The starting design is a nanobody that lies across two stretches of a Butyrivibrio sporulation protein, both largely strand, using all three CDR loops and part of its framework.

Target sequence: MKEFSPIITIHGNKELYIENFKKIYELRNELVKIMTDESIVNIKGNNLYVEYMNDSDIKIIGNLSEVKLSEV

Starting nanobody: EVQLQASGGGLVQAGGSLRLSCAASRSISSALSSGWYRQAPGKQRELVASIFSNGGTFYPDSVKGRFAISRDNAENTVYLQMNSLKPEDTAVYYCNTVYPGEPPFWGQGTQVTVSS

The two are predicted to dock like this:
């Protein structure tokens, strides 16, 4: 069964929201790495926390300094 | 596979306290984080408390100072102490654990109902 493509939304430099994520590789106050079907979302910053999460969606809050998409 | 069993919910009057427990089938000392989330009908599942591998904690403002997360690595159990409960805290509470390179694992949930 085909899943929907991931959607990444960034509000300013404070919030990052991913729809349709799959796995979490790193979850630290300075570094978060989240896998989607299309890319790994690498998030650098400080005071990074999960504000919201369910089985497919996740919202990171804090001070975002870099968001990089890398190959799965 | 990780199984999580959340318990400790119930009916409590406003101003009361409850302690939730989440027993894990895998060592929680190797998790990136453990946390408690809650969901009221028609709302998104929101964070209530997180504890990270280094012991650091995070709380949203709505519960800061009233709720405390802790863990017991020997019992593979994560706890949420909820004090000064308000009707707005009424929700199903879910625990989770996050391990490197895996999807998040979730418990079934335990109902907390706070009456005025």
């Amino acid at each position: 069964m085909k899943e929907f493509s991931p959607i990444i939304t960034i509000h300013g430099n404070k919030e990052l929201y991913i729809e349709n994520f799959k796995k979490i590789y790193e979850l630290r106050n300075e570094l978060v790495k989240i896998m989607t079907d299309e890319s790994i979302v690498n998030i650098k910053g400080n005071n990074l926390y999960v504000e919201y999460m369910n089985d497919s969606d996740i919202k990171i809050i804090g001070n975002l300094s870099e968001v990089k998409l890398s190959e799965v | 596979e990780v199984q999580l069993q959340a318990s400790g919910g119930g009916l409590v009057q406003a101003g009361g306290s409850l302690r939730l427990s989440c027993a894990a089938s895998r060592s929680i000392s190797s998790a990136l984080s453990s946390g408690w989330y809650r969901q009221a009908p028609g709302k998104q599942r929101e964070l209530v408390a997180s504890i990270f591998s280094n012991g650091g904690t995070f709380y949203p403002d709505s519960v800061k100072g009233r709720f405390a997360i802790s863990r017991d690595n020997a019992e593979n159990t994560v706890y949420l102490q909820m004090n000064s409960l308000k009707p707005e805290d009424t929700a199903v509470y879910y625990c989770n654990t996050v391990y490197p390179g895996e999807p998040p694992f979730w418990g079934q949930g335990t109902q907390v109902t706070v009456s005025s």

Numbering runs sequentially along each chain, not by an antibody scheme. In CDR1, Leu32 rests on target Glu26 and Leu27, and in CDR2, Phe52 and Phe58 meet target Tyr49. CDR3 sets Val98 against target Ile24 and Leu27, and Pro104 against target Phe21 and Met53. Framework residues Tyr37, Gln44, Leu47 and Trp106 cover the target from Val50 to Asp55. All structures and outcomes here are computed, with no experiment behind them. Each variant is built on the baseline, the best design so far.

The first variant changes CDR3 Gly101, whose backbone hydrogen-bonds to that of target Ile24, to Met. With this mutation, predicted binding appears diminished. No reliable pose emerges, but glycine can adopt unusual backbone shapes, and this loop may need one.

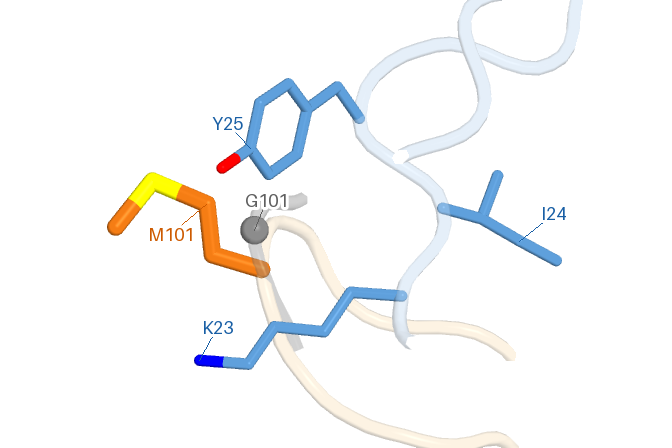
Gly101 to Met beside target Lys23, Ile24 and Tyr25, with the old side chain gray, the new one orange and target residues blue. Only one of the repeated predictions is pictured each time, with dashes for its possible hydrogen bonds; a bond that most other predictions lack is treated as absent in the text.

Next come Leu32 to Ile and, in CDR2, Asn54 to Asp. The leucine touches target Glu26 and Leu27, while the asparagine has no steady partner. Following these mutations, the binder is predicted to bind much more tightly, and both are carried forward. Ile32 keeps only target Leu27, and Asp54 grazes target Arg28. In the framework, Arg45 gains a backbone hydrogen bond with target Met53, and Leu47 shifts from target Glu51 to Val50. The nanobody may be better seated, though neither mutation can be credited alone.

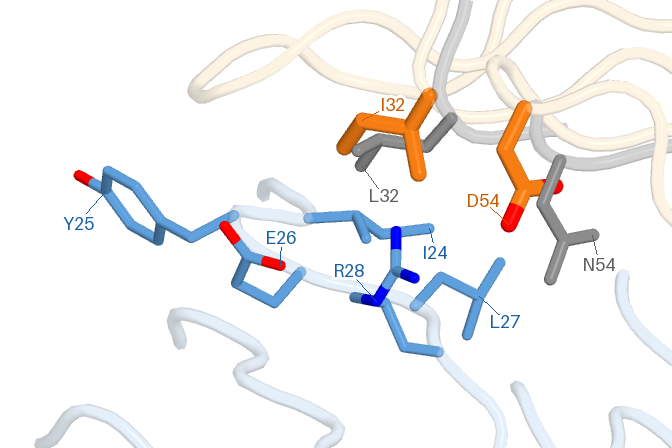
Leu32 to Ile and Asn54 to Asp, with target Ile24 through Arg28.

In CDR1, Ile32 to Leu is paired with Ser33 to Ile. Both old residues touch target Leu27, the serine only faintly. The computed verdict is a large loss. Leu32 spreads over target Ile24, Glu26 and Leu27, and Ile33 also meets Leu27, but the framework loses contacts with target Val50, Tyr52 and Met53. More local packing need not improve the whole interface.

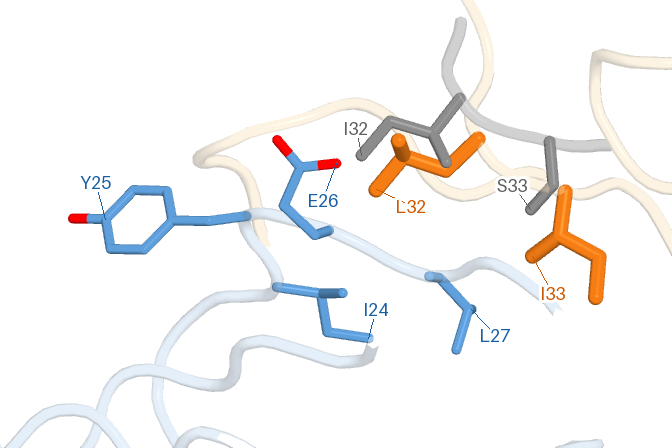
Ile32 to Leu and Ser33 to Ile, with target Ile24 through Leu27.

Another variant combines binder Ile32 to Val, Ser53 to Gly and Pro104 to Gln. On the target, the isoleucine touches Leu27, the serine brushes Arg28, and the proline lies against Phe21 and Met53. Predicted affinity turns out much lower. Lost hydrophobic packing is a plausible cause, but there is no dependable pose to check.

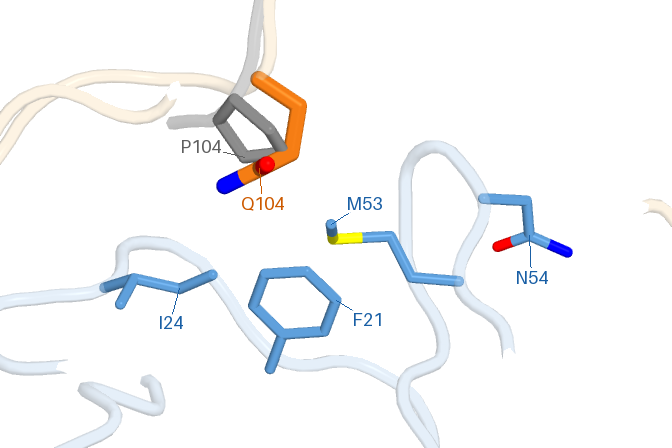
Pro104 to Gln, with target Phe21, Ile24, Met53 and Asn54.

Binder Phe52, now just skimming target Leu27, goes to Leu, while Gly101, bonded to target Ile24, goes to Ser. My read of the prediction: probably a large loss in affinity. Leu52 grazes target Leu27 and Asn29, and Ser101 keeps its bond while adding target Tyr25. However, binder Arg45 and Glu102 lose their backbone bonds to the target, which suggests a shifted fit.

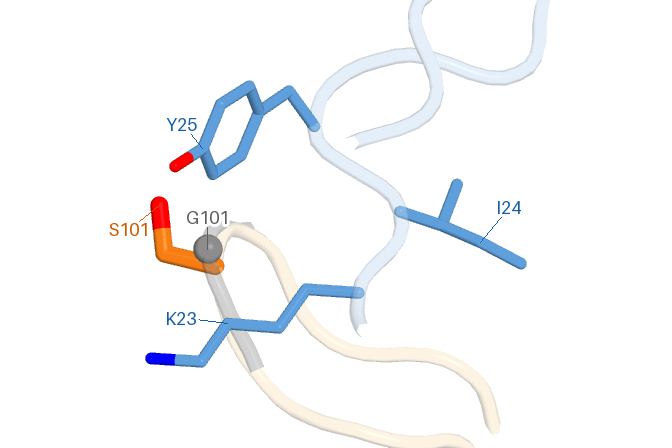
Gly101 to Ser, with target Lys23, Ile24 and Tyr25.

In CDR2, Phe58 to Tyr alters a ring lying against target Tyr49. In its presence, modelled binding appears enhanced, and Tyr58 joins the baseline. The partner is unchanged, so the contacts do not explain the gain. Perhaps the hydroxyl suits a partly exposed position.

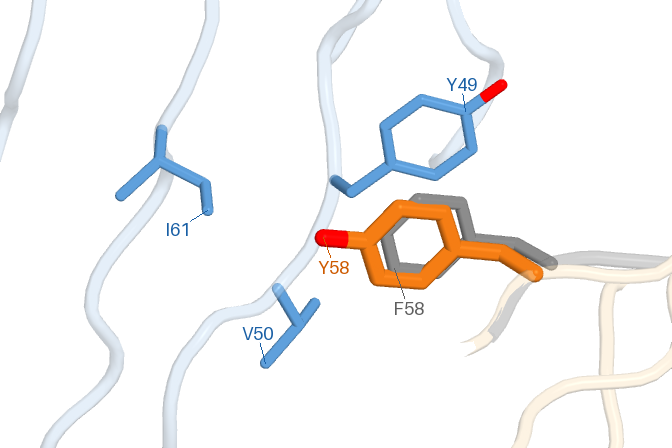
Phe58 to Tyr, with target Tyr49, Val50 and Ile61.

Binder Ser33, in light contact with target Leu27, goes to Met. This binder is expected to bind much less tightly. Met33 presses on target Leu27 and Ile32 gains target Glu26, but framework Tyr37 loses target Val50 and Arg45 loses its backbone bond. The added packing seemingly fails to repay those losses.

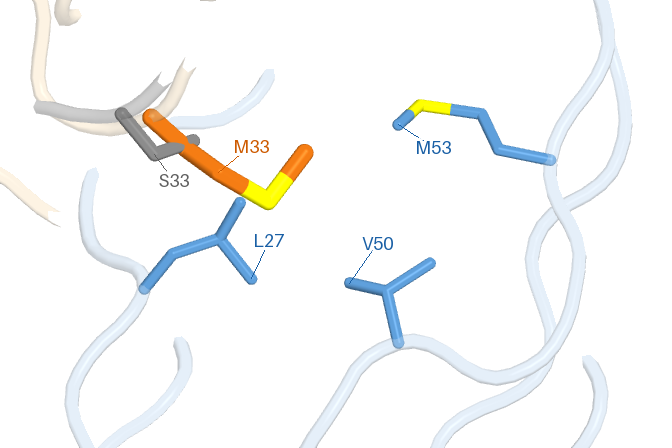
Ser33 to Met, with target Leu27, Val50 and Met53.

In CDR3, Glu102 to Ile replaces a residue whose backbone pairs with target Ile24. The predicted verdict is a large loss. Ile102 only brushes target Lys23 and Ile24. Its neighbours Gly101 and Pro103 pick up target Lys23, while framework Tyr37 and Trp106 lose target Tyr52 and Asp55, respectively. A side chain that branches close to the backbone may reshape the loop and tilt the binder.

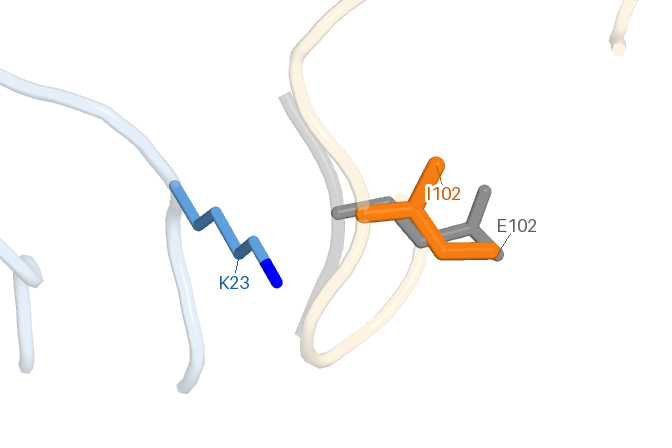
Glu102 to Ile, with target Lys23.

Binder Tyr58, resting on target Tyr49, goes to Trp. Computed affinity turns out lower. Trp58 touches the same residue, so the contacts offer no reason, though the larger ring may fit less neatly.

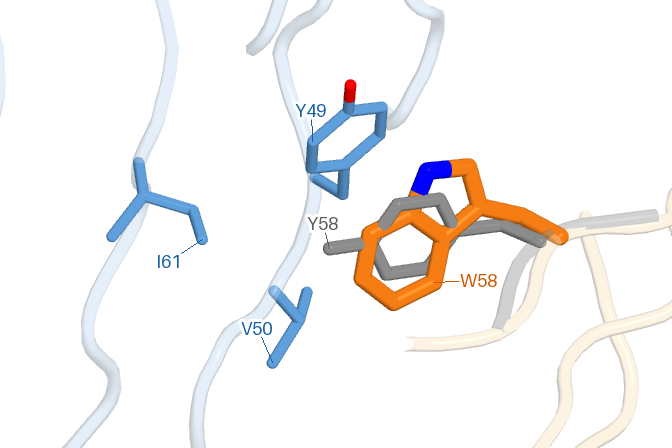
Tyr58 to Trp, with target Tyr49, Val50 and Ile61.

Ile32 to Tyr and Tyr58 to Leu change the binder's partners for target Leu27 and Tyr49, respectively. I read the prediction as a probable steep drop in affinity. With no trustworthy pose, crowding in CDR1 and the missing ring in CDR2 are only guesses.

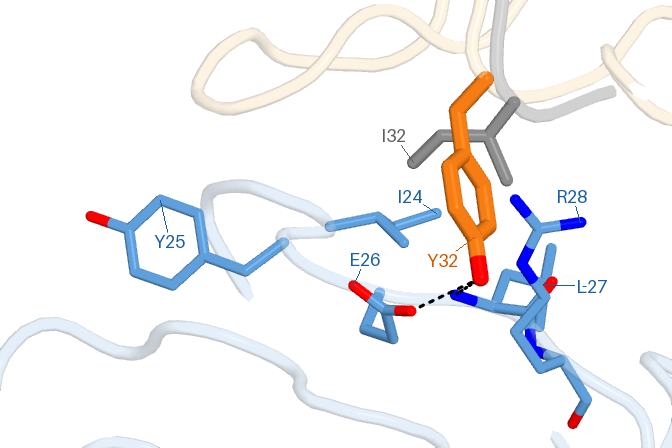
Ile32 to Tyr, with target Ile24 through Arg28.

Binder Ile32 to Tyr now comes with Ser33 to Leu and Glu102 to Trp. The first two positions touch target Leu27, and the third bonds to the backbone of target Ile24. With these mutations, predicted binding appears greatly diminished. The pose is again unresolved, and the added bulk cannot be blamed at any one site.

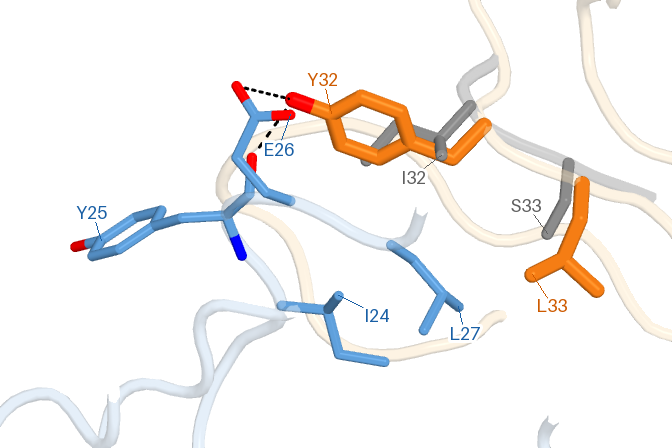
Ile32 to Tyr and Ser33 to Leu, with target Ile24 through Leu27.

The next binder carries Ser33 to Asp, Phe52 to Leu and Gly101 to Glu. In the baseline, these residues respectively graze target Leu27, lean on target Tyr49 and bond to target Ile24. The variant is predicted to bind much less tightly. Asp33 lies on target Leu27, Leu52 scarcely reaches that residue, and Glu101 keeps its bond while adding target Tyr25. A charge against leucine and the lost aromatic contact could both be costly.

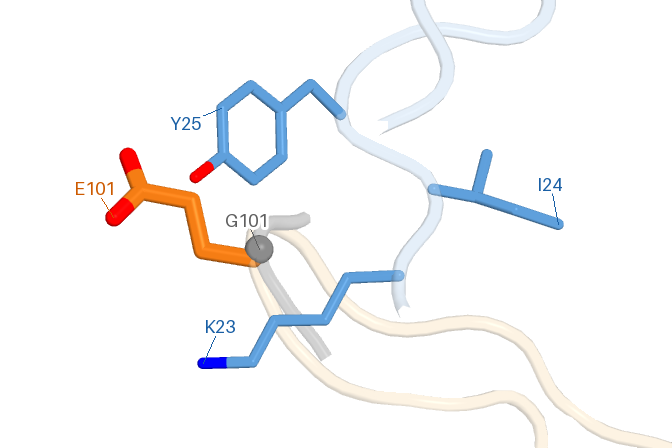
Gly101 to Glu, with target Lys23, Ile24 and Tyr25.

Ser33 to Tyr, Thr57 to Ile and Pro100 to Arg put one mutation in each CDR. The serine skims target Leu27, the threonine has no stable contact, and the proline brushes target Ile24 and Tyr25. The computed verdict is a gain, and all three enter the baseline. Tyr33 bridges both target stretches through Leu27, Val50 and Met53, while Ile57 grazes target Tyr49. Arg100 lies along target Tyr25, hydrogen-bonds to its backbone and forms a salt bridge with target Glu26. Together these additions seem to outweigh contacts lost by framework Tyr37, Gln44 and Arg45.

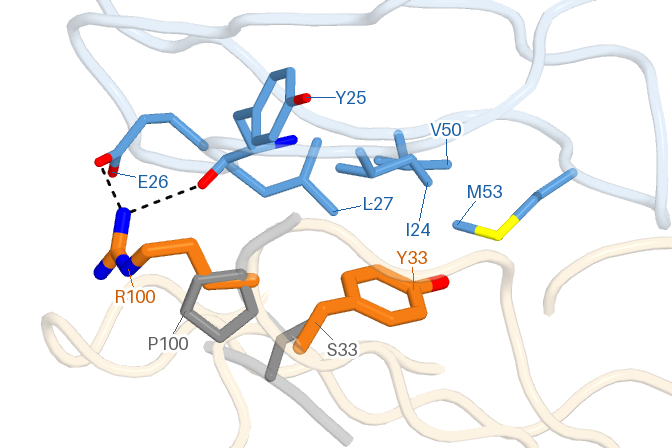
Pro100 to Arg and Ser33 to Tyr, with target Ile24 through Leu27, Val50 and Met53.

In CDR3, Pro103, which lightly touches target Lys22 and Lys23, goes to Gly. Predicted affinity turns out higher, and the mutation is kept. Gly103 has no steady contact. Binder Ile32 gains target Ile24, although Glu102 loses its backbone bond and Trp106 its packing against target Met53 and Asn54. The contacts give no clear explanation, but a more flexible loop may settle better.

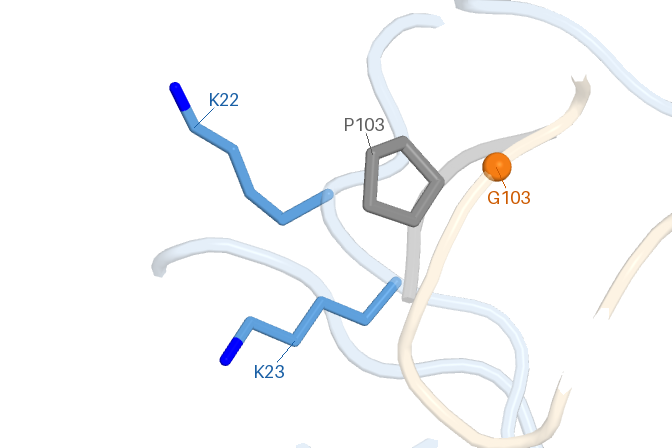
Pro103 to Gly, with target Lys22 and Lys23.

Binder Phe52 to Leu is paired with Asn96 to Glu in CDR3. The phenylalanine now nestles among target Leu27 to Asn29 and Leu48 to Val50, and the asparagine just reaches target Met53. My read of the prediction: probably a large loss in affinity. No convincing pose forms. Removing the ring could leave a gap, and the new charge may be poorly accommodated.

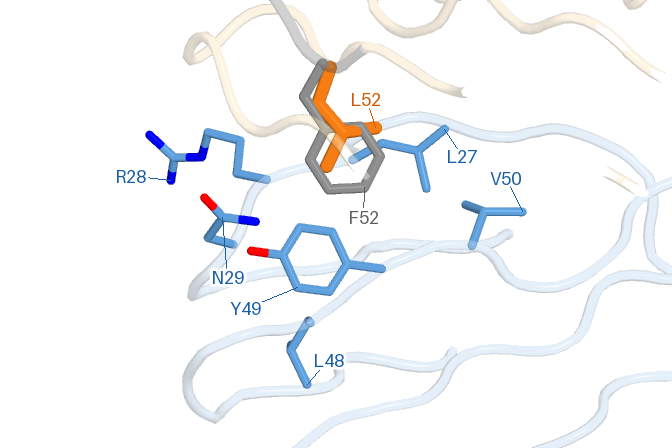
Phe52 to Leu, laid onto the earlier design's pose, with target Leu27 through Asn29 and Leu48 through Val50.

Binder Tyr33, spanning target Leu27, Val50 and Met53, goes to Asn. In its presence, modelled binding appears sharply diminished. Asn33 retains only target Leu27, and new packing by framework Tyr37 does not compensate. This lone mutation isolates the tyrosine's value, which probably lies in reaching both stretches.

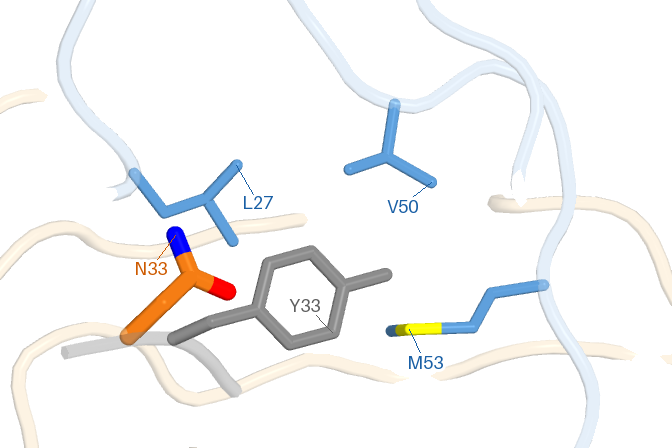
Tyr33 to Asn, with target Leu27, Val50 and Met53.

The best design carries Leu32 to Ile, Ser33 to Tyr, Asn54 to Asp, Thr57 to Ile, Phe58 to Tyr, Pro100 to Arg and Pro103 to Gly. It is predicted to bind far better than the start, with a confidently modelled interface.

Final nanobody: EVQLQASGGGLVQAGGSLRLSCAASRSISSAIYSGWYRQAPGKQRELVASIFSDGGIYYPDSVKGRFAISRDNAENTVYLQMNSLKPEDTAVYYCNTVYRGEGPFWGQGTQVTVSS

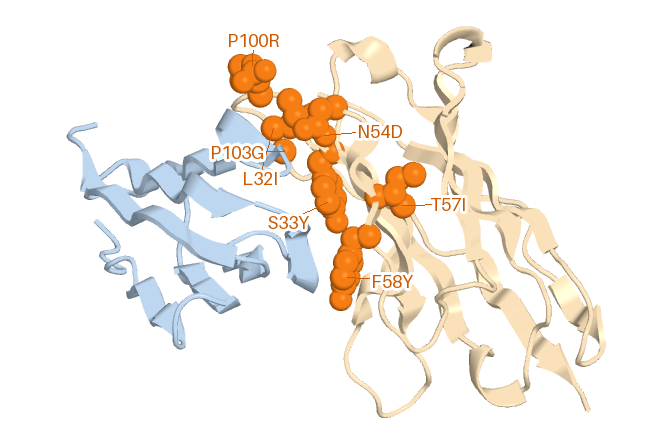
The final complex, with the target pale blue, the binder pale orange and side chains that differ from the start as orange spheres.

The predictions favor a binder that covers the target's hydrophobic surface at Ile24, Leu27, Tyr49, Val50 and Met53. On the binder, that means aromatic Tyr33 and Phe52 bridging the two stretches, aliphatic Ile32 and Val98 beside them, Pro104 against target Phe21 and Met53, and tyrosine rather than phenylalanine or tryptophan at 58. Polar anchors come from Arg100 to target Glu26, the Gly101 backbone to target Ile24, and Trp106 to target Asp55. Binder Asp54 bonds to the backbone of target Asn29, but it sits near the like-charged target Glu30 and is never tested alone.

The predictions also favor glycine at binder positions 101 and 103. They argue against isoleucine at 102, replacements at 33 that reach only target Leu27 and, less certainly because it is only tried in combination, leucine at 52.